The starting design is a nanobody modelled against a HigA-family addiction module antidote protein from Lentisphaerota.

Target: MKKLKPIHPGEFLLREFLEPMGISQNKLARELKVDPRRINEICLKKRAVTADTALRLSLYFGTSPELWLNFQKGYELDCTRLDEEEELKTQIKLCPQISHAFA

Starting design: EVQLLESGGGEVQPGGSLRLSCAASGFTFSDYAMSWYRQAPGKQREWVSTIFRLGYIFYAESVKGRFTISRDNAKNTLYLQMSSLRAEDTAVYYCAKGKGFPGENPEAVDSWGQGTLVTVKP

Backbone model:
């Protein structure tokens, strides 16, 4: 197994839910009452999971909606860290009022 | 047929550590996401952590940085290494298998273990 790269929630949906359960993207779209294009684009990592989609997924799969939203935001943060974090550390300094606060 | 047997619970001082184990049988362990849940007296069962079959790991905010979930697929065993334990961690801890994904929602869980009690003494 290769080392972790940021994983889009669509890949998580596909590999950990749809594939093991034998659920097609078209079937999922019908069950969620959404256009199949929305599901396809999420699985292709081209569309973010929104609050609306997160709620629909949570109702169908029995998760919290926050699972999906936190996954999406974690993905975005991880991508940003990979692209920008080292540079941002040289540009942004810790606020002096916080400098000895809890780390 | 599915069996989940937790062990490793006990009494511990605040700041202490325990390692929980869950021996699994009756299904192909490596094909499933596995989770830990806990239930304190008088409270609803709450999600603690999940490890997915491809190795993705998620934790409840209350345990991040203190608990480590892992699995050994060769031994069909799920683990929870707990450190920096606090009084609020006192609970019965349950191993859980879901229908493909046990998730955060306890109602999505197919099978529960019988639980192991963790008590963090004052």
């Amino acid at each position: 197994m290769k080392k972790l790269k940021p994983i889009h929630p669509g890949e998580f949906l596909l590999r950990e839910f749809l594939e093991p359960m034998g659920i097609s993207q078209n079937k999922l779209a019908r069950e969620l009452k959404v256009d199949p294009r929305r599901i396809n684009e999420i699985c292709l990592k081209k569309r973010a999971v929104t609050a609306d989609t997160a709620l629909r997924l949570s109702l169908y799969f029995g998760t919290s909606p926050e699972l999906w939203l936190n996954f999406q935001k974690g993905y975005e943060l991880d991508c940003t860290r990979l692209d920008e974090e080292e540079e941002l550390k040289t540009q942004i300094k810790l606020c002096p009022q916080i400098s000895h606060a809890f780390a | 047929e599915v069996q989940l047997l937790e062990s490793g619970g006990g009494e511990v001082q605040p700041g202490g550590s325990l390692r929980l184990s869950c021996a699994a049988s009756g299904f192909t362990f490596s094909d499933y996401a596995m989770s830990w849940y806990r239930q304190a007296p008088g409270k609803q069962r709450e999600w603690v952590s999940t490890i997915f079959r491809l190795g993705y790991i998620f934790y409840a905010e209350s345990v991040k940085g203190r608990f480590t979930i892992s699995r050994d697929n060769a031994k069909n065993t799920l683990y929870l290494q707990m450190s920096s334990l606090r009084a609020e961690d006192t609970a019965v801890y349950y191993c859980a298998k879901g229908k493909g994904f046990p998730g955060e929602n306890p109602e999505a869980v197919d099978s529960w273990g019988q639980g192991t009690l963790v008590t963090v003494k004052p």

All structures are computed, and every outcome reflects a prediction about the interface, not a measured affinity. Numbering runs sequentially along each chain, with no antibody scheme.

The binder's CDR2 loop lies across a largely hydrophobic patch. Its Phe52 packs against target Phe12 and Glu16, Tyr56 against target Ile7, and Phe58 against target Phe12 and Phe71. Binder Arg53 hydrogen-bonds to the backbone of target Arg15, while Leu54 rests on that arginine and bonds through its own backbone to target Glu16. In CDR3, Phe101 meets target Phe17, Glu104 hydrogen-bonds to target Ser64 and touches target Leu67, and Asn105 bonds to the backbone of target Gly62. This design is the first parent, the running best from which variants are made.

The first variant, P106E with A108V, ranks about level with the parent, which stays. Binder Pro106 has no steady contact and Ala108 only grazes target Gly62, so there may be little to lose. The variant cannot be placed reliably, leaving its contacts unknown.

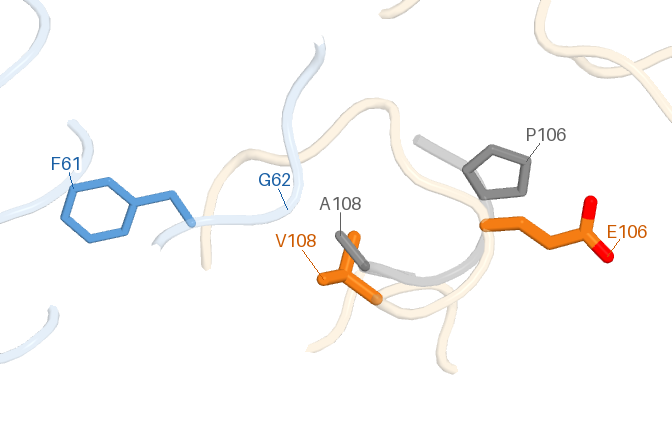
A108V and P106E near target Phe61 and Gly62, with old side chains gray, new ones orange and target residues blue. Throughout, dashed lines are the polar contacts of just the one model drawn; the discussion ignores those that don't recur across predictions.

F52L, L54V and Y56N together are predicted to weaken binding. All three shrink side chains that cover target Ile7, Phe12, Arg15 and Glu16. No dependable pose emerges, but lost hydrophobic cover is a plausible cause.

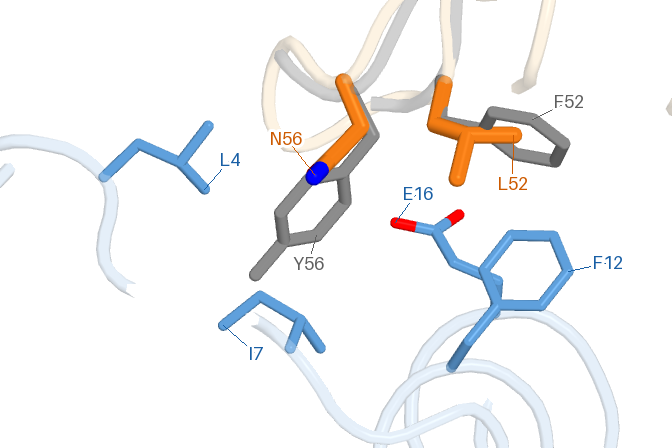
Y56N and F52L laid onto the parent's pose, near target Ile7, Phe12 and Glu16.

With F52R and F58Y, predicted affinity decreases. Both original rings touch target Phe12, and the changes would bring a charge and a hydroxyl toward that nonpolar surface. Burying them could be costly, though their placement is uncertain.

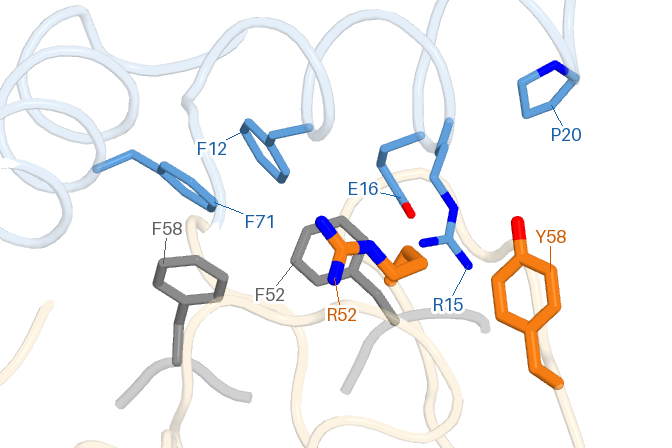
F52R and F58Y with target Phe12, Glu16 and Phe71.

Combining R53K, F58I and F101Y gives a large increase in predicted affinity. Lys53 keeps the bond to the backbone of target Arg15, packs along target Arg15 and Glu16, and adds a bond from its own backbone to that glutamate. Ile58 sits on target Leu67, giving up the old ring's contacts with target Phe12 and Phe71. Tyr101 keeps target Phe17 and also reaches target Thr63, a mixed surface that should suit a ring with a polar tip.

The pose shifts as well. Binder Leu54 takes over target Ile7 from Tyr56, which now lies against target Phe12, Leu67 and Phe71, and binder Glu104 loses its bond to target Ser64. The gain may come from this overall reseating, and no single change can be credited. This variant becomes the parent.

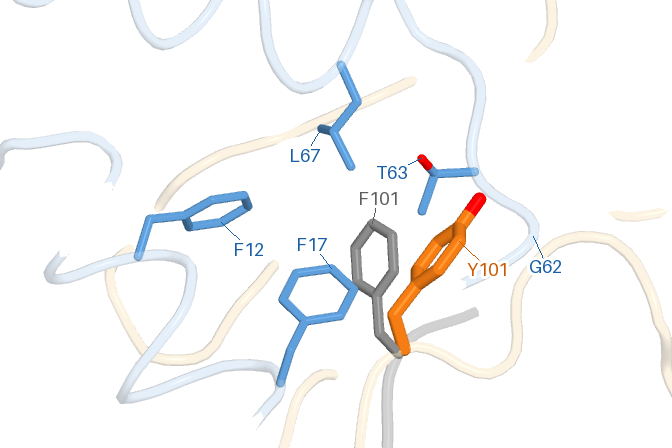
F101Y among target Phe17, Thr63 and Leu67.

Y56D with Y101Q ranks far lower than the new parent. The rings lying on target Phe12, Phe71 and Phe17 give way to polar groups, and no reliable pose results. Aspartate seems especially ill suited to so oily a site.

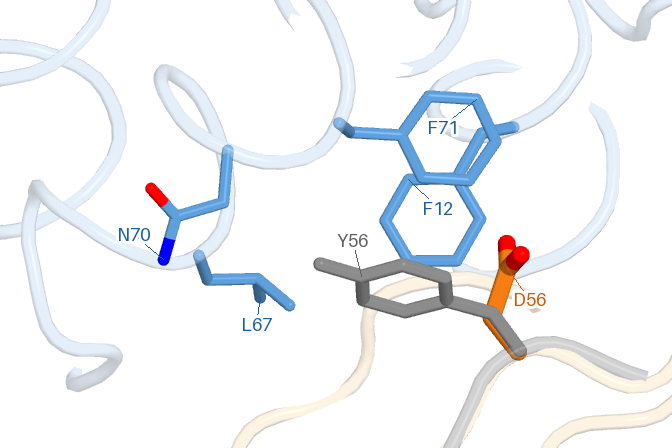
Y56D laid onto the parent's pose, beside target Phe12, Leu67 and Phe71.

Pairing Y56T with K99R sharply decreases predicted affinity. Binder Lys99 only brushes target Pro20, and arginine keeps its charge, so suspicion falls on threonine being too short to replace the ring. The modelled placement is too uncertain to confirm this.

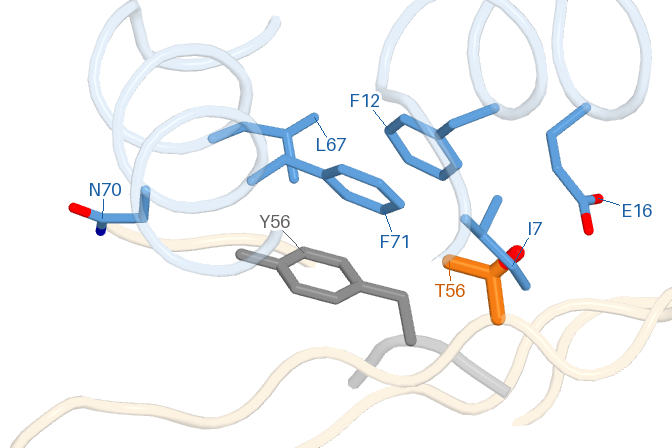
Y56T with target Phe12, Leu67 and Phe71.

K53V and Y56M are predicted to weaken binding greatly. Valine lacks the long chain that Lys53 lays along target Arg15 and Glu16, and methionine lacks the flat face of Tyr56. Either loss could matter, and the new contacts are unresolved.

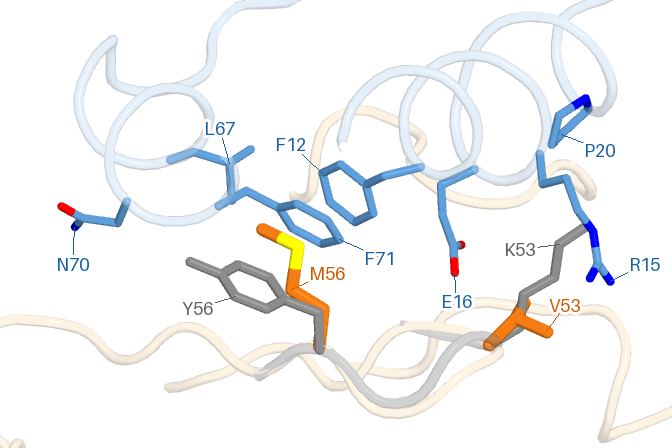
Y56M and K53V laid onto the parent's pose, near target Phe12, Arg15, Glu16 and Phe71.

The variant carrying L54T, Y56W and Y101N ranks far lower. It has no trustworthy pose, but threonine offers less nonpolar surface to target Ile7, asparagine removes the ring from target Phe17, and tryptophan may be too broad for the tyrosine's place.

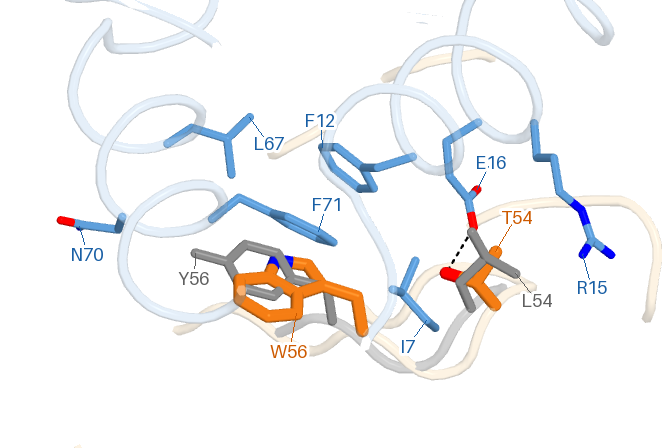
L54T and Y56W with target Ile7, Phe12, Arg15 and Phe71.

With F52M, I58Y and G103A, predicted affinity decreases steeply. The parent's Phe52 spans target Phe12, Glu16 and Phe17, its Ile58 meets target Leu67, and its Gly103 has no steady partner. Lost aromatic packing, added bulk or a stiffer CDR3 could each contribute, but the variant's position remains unclear.

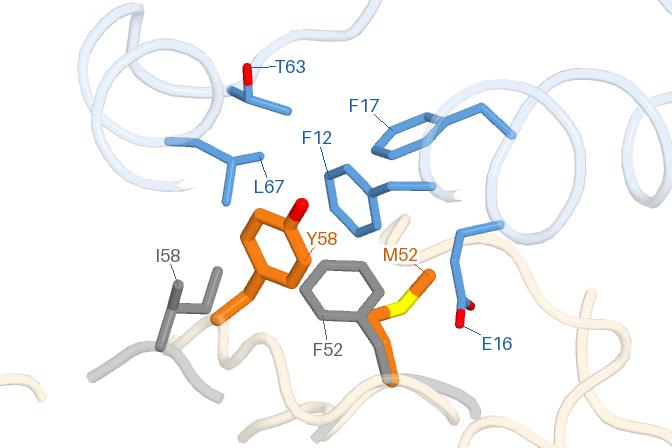
F52M and I58Y with target Phe12, Phe17 and Leu67.

F52W, Y56W and Y101N together rank far below the parent. Two rings flanking target Phe12 grow, while the ring on target Phe17 and Thr63 disappears. With no credible pose, crowding is only a guess, but the larger aromatics do not rescue this combination.

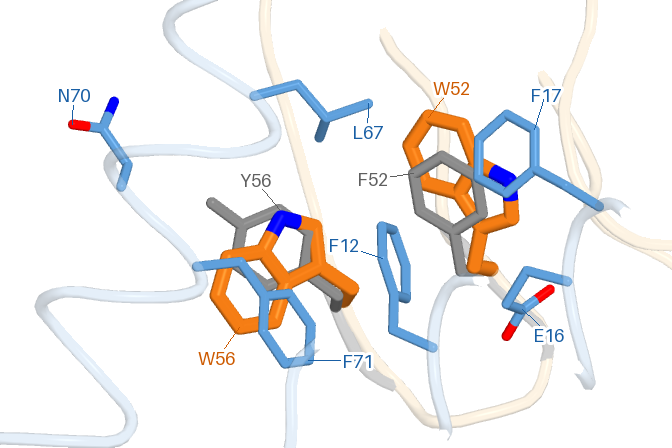
Y56W and F52W laid onto the parent's pose, near target Phe12, Phe17 and Phe71.

L54R plus K99M is predicted to weaken binding substantially. Leu54 packs against target Ile7, Arg15 and Glu16, whereas Lys99 is peripheral. An arginine in the leucine's place would put positive charge near both a hydrophobic residue and another arginine, a possible mismatch that the uncertain pose cannot verify.

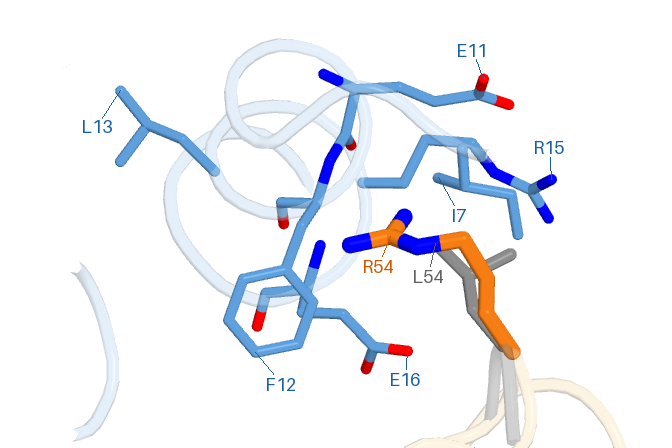
L54R laid onto the parent's pose, beside target Ile7, Arg15 and Glu16.

K53R, Y56M and G100R bring a large decrease in predicted affinity. In a shifted pose, Met56 leaves target Leu67 and Phe71 for a stretch from target Ile7 to Glu16. Arg53 bonds to the backbone of target Glu16 and touches target Pro20, while Arg100 finds no steady partner. Binder Phe52 loses target Phe17, and Leu54 loses target Ile7 and Arg15. New salt bridges from binder Glu61 and Lys64 to target Arg81 and Asp78, respectively, apparently cannot repay the disturbed packing.

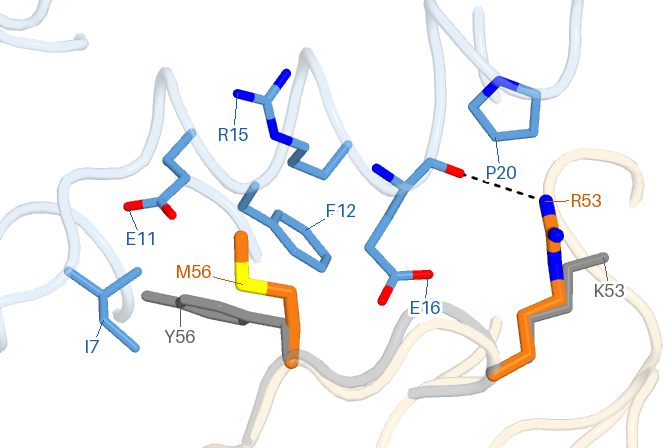
Y56M and K53R near target Ile7, Phe12, Glu16 and Pro20, with the parent laid onto the new pose.

A variant with Y56W, K99I and Y101W ranks much lower. Both tyrosine sites stay aromatic, yet the binder finds no well-defined seat. The surfaces around target Phe71 and Phe17 may need a particular ring shape more than extra hydrophobic area.

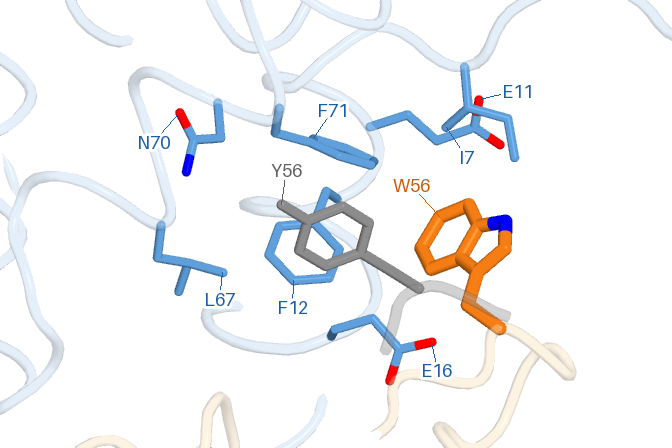
Y56W with target Phe12, Leu67 and Phe71.

L54R, Y56V and K99L are predicted to weaken binding markedly. The binder adopts a different pose, in which Arg54 trades target Ile7 for target Pro20 and makes backbone bonds to target Arg15 and Glu16. Val56 gains target Ile7, Arg15 and Glu16 but loses target Leu67, and Leu99 makes no lasting contact. These contacts alone do not explain the drop.

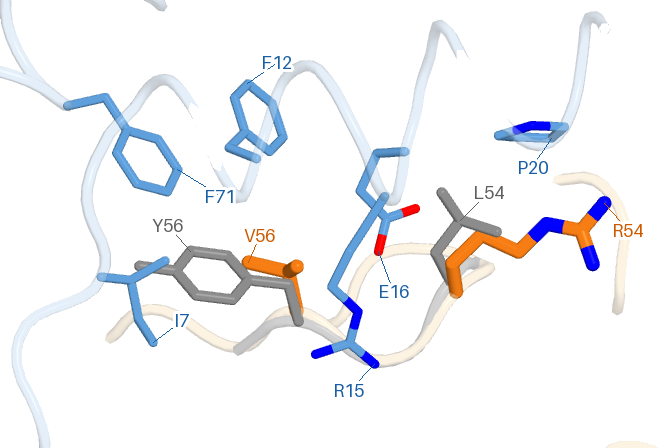
Y56V and L54R near target Ile7, Arg15, Glu16 and Pro20, with the parent laid onto the new pose.

For I58Y, K99V and Y101I, predicted affinity decreases greatly. Tyr58 still touches target Leu67, but the pose shifts and binder Tyr56 slips from that leucine toward target Ile7. Ile101 retains only target Thr63, leaving target Phe17 to Val99. A small aliphatic group may be a poor substitute for a ring against that phenylalanine.

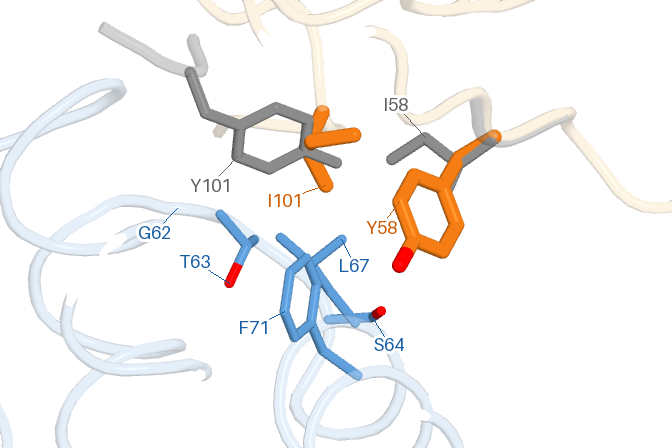
Y101I and I58Y near target Thr63 and Leu67, with the parent laid onto the new pose.

Y56F with Y101F ranks far lower, although each change removes only a hydroxyl. Phe101 keeps target Phe17 and Thr63, whereas Phe56 holds target Phe71 but loses target Phe12 and Leu67. This points tentatively to position 56. Neither hydroxyl has a steady hydrogen bond to the target in the parent, so they may instead help orient the rings.

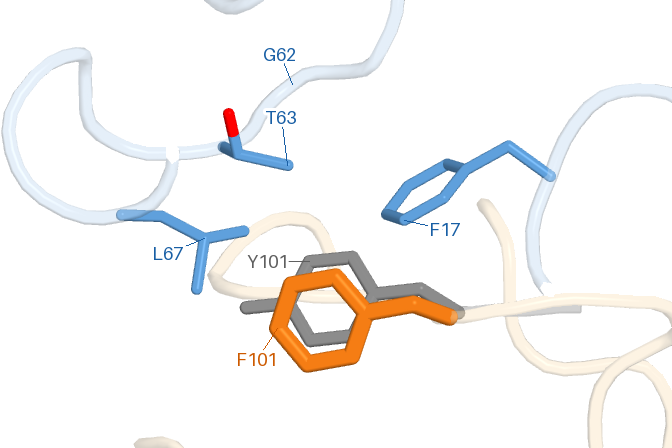
Y101F with target Phe17, Thr63 and Leu67.

L54I with A108N is predicted to strengthen binding. Ile54 keeps the leucine's packing and backbone bond and adds target Phe12 and Phe71, suggesting that branching nearer the backbone fits this patch better. Asn108 hydrogen-bonds to the backbone of target Gly62, where alanine had no steady contact. Binder Phe52 gains target Leu67 as Tyr56 loses it, and Glu104 bonds to both the side chain and backbone of target Ser64. The two changes cannot be separated, and both are kept.

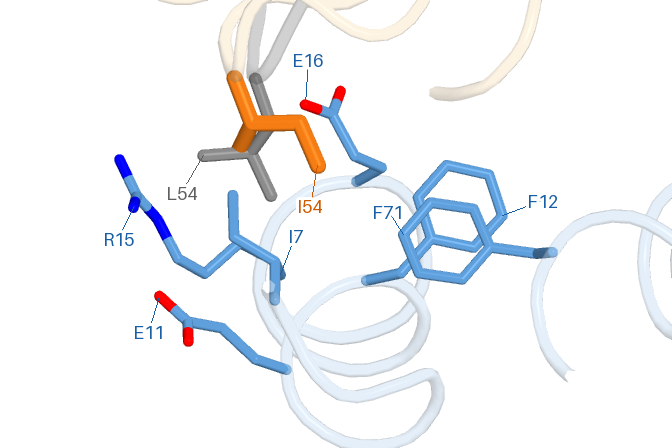
L54I among target Ile7, Phe12, Arg15, Glu16 and Phe71.

That variant is the best overall, carrying R53K, L54I, F58I, F101Y and A108N. It ranks far higher than the start, and its predicted interface is moderately confident.

Final design: EVQLLESGGGEVQPGGSLRLSCAASGFTFSDYAMSWYRQAPGKQREWVSTIFKIGYIIYAESVKGRFTISRDNAKNTLYLQMSSLRAEDTAVYYCAKGKGYPGENPENVDSWGQGTLVTVKP

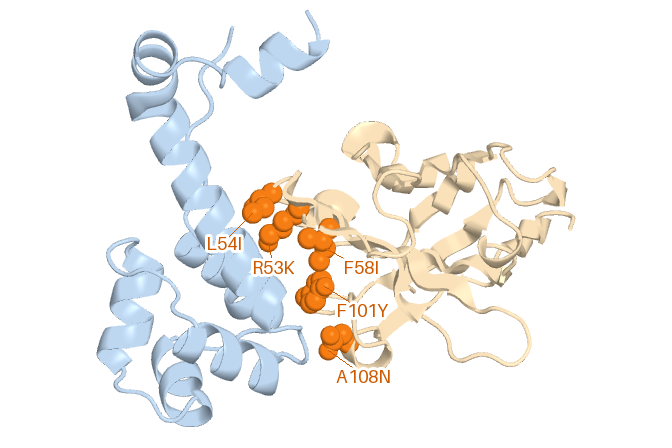
The whole final complex, with the target pale blue, the binder pale orange and side chains that differ from the start as orange spheres.

The predictions favor a binder whose CDR2 closely covers target Ile7, Phe12, Phe17, Leu67 and Phe71. That means phenylalanine at binder position 52, tyrosine at 56, and branched hydrophobic side chains at 54 and 58, with isoleucine at both in the best design. Lysine at 53 lies along target Arg15 and Glu16, where backbone hydrogen bonds secure the loop. In CDR3, they favor tyrosine at 101 against target Phe17 and Thr63, with glutamate at 104 and asparagine at 108 bonding to the target's Gly62 to Ser64 loop.

They disfavor combinations that shrink, enlarge or charge the rings at 52, 56 and 101, put threonine or arginine at 54, or put tyrosine at 58. Every variant carries several changes, so these preferences are inferences, with Tyr56 the most repeatedly supported.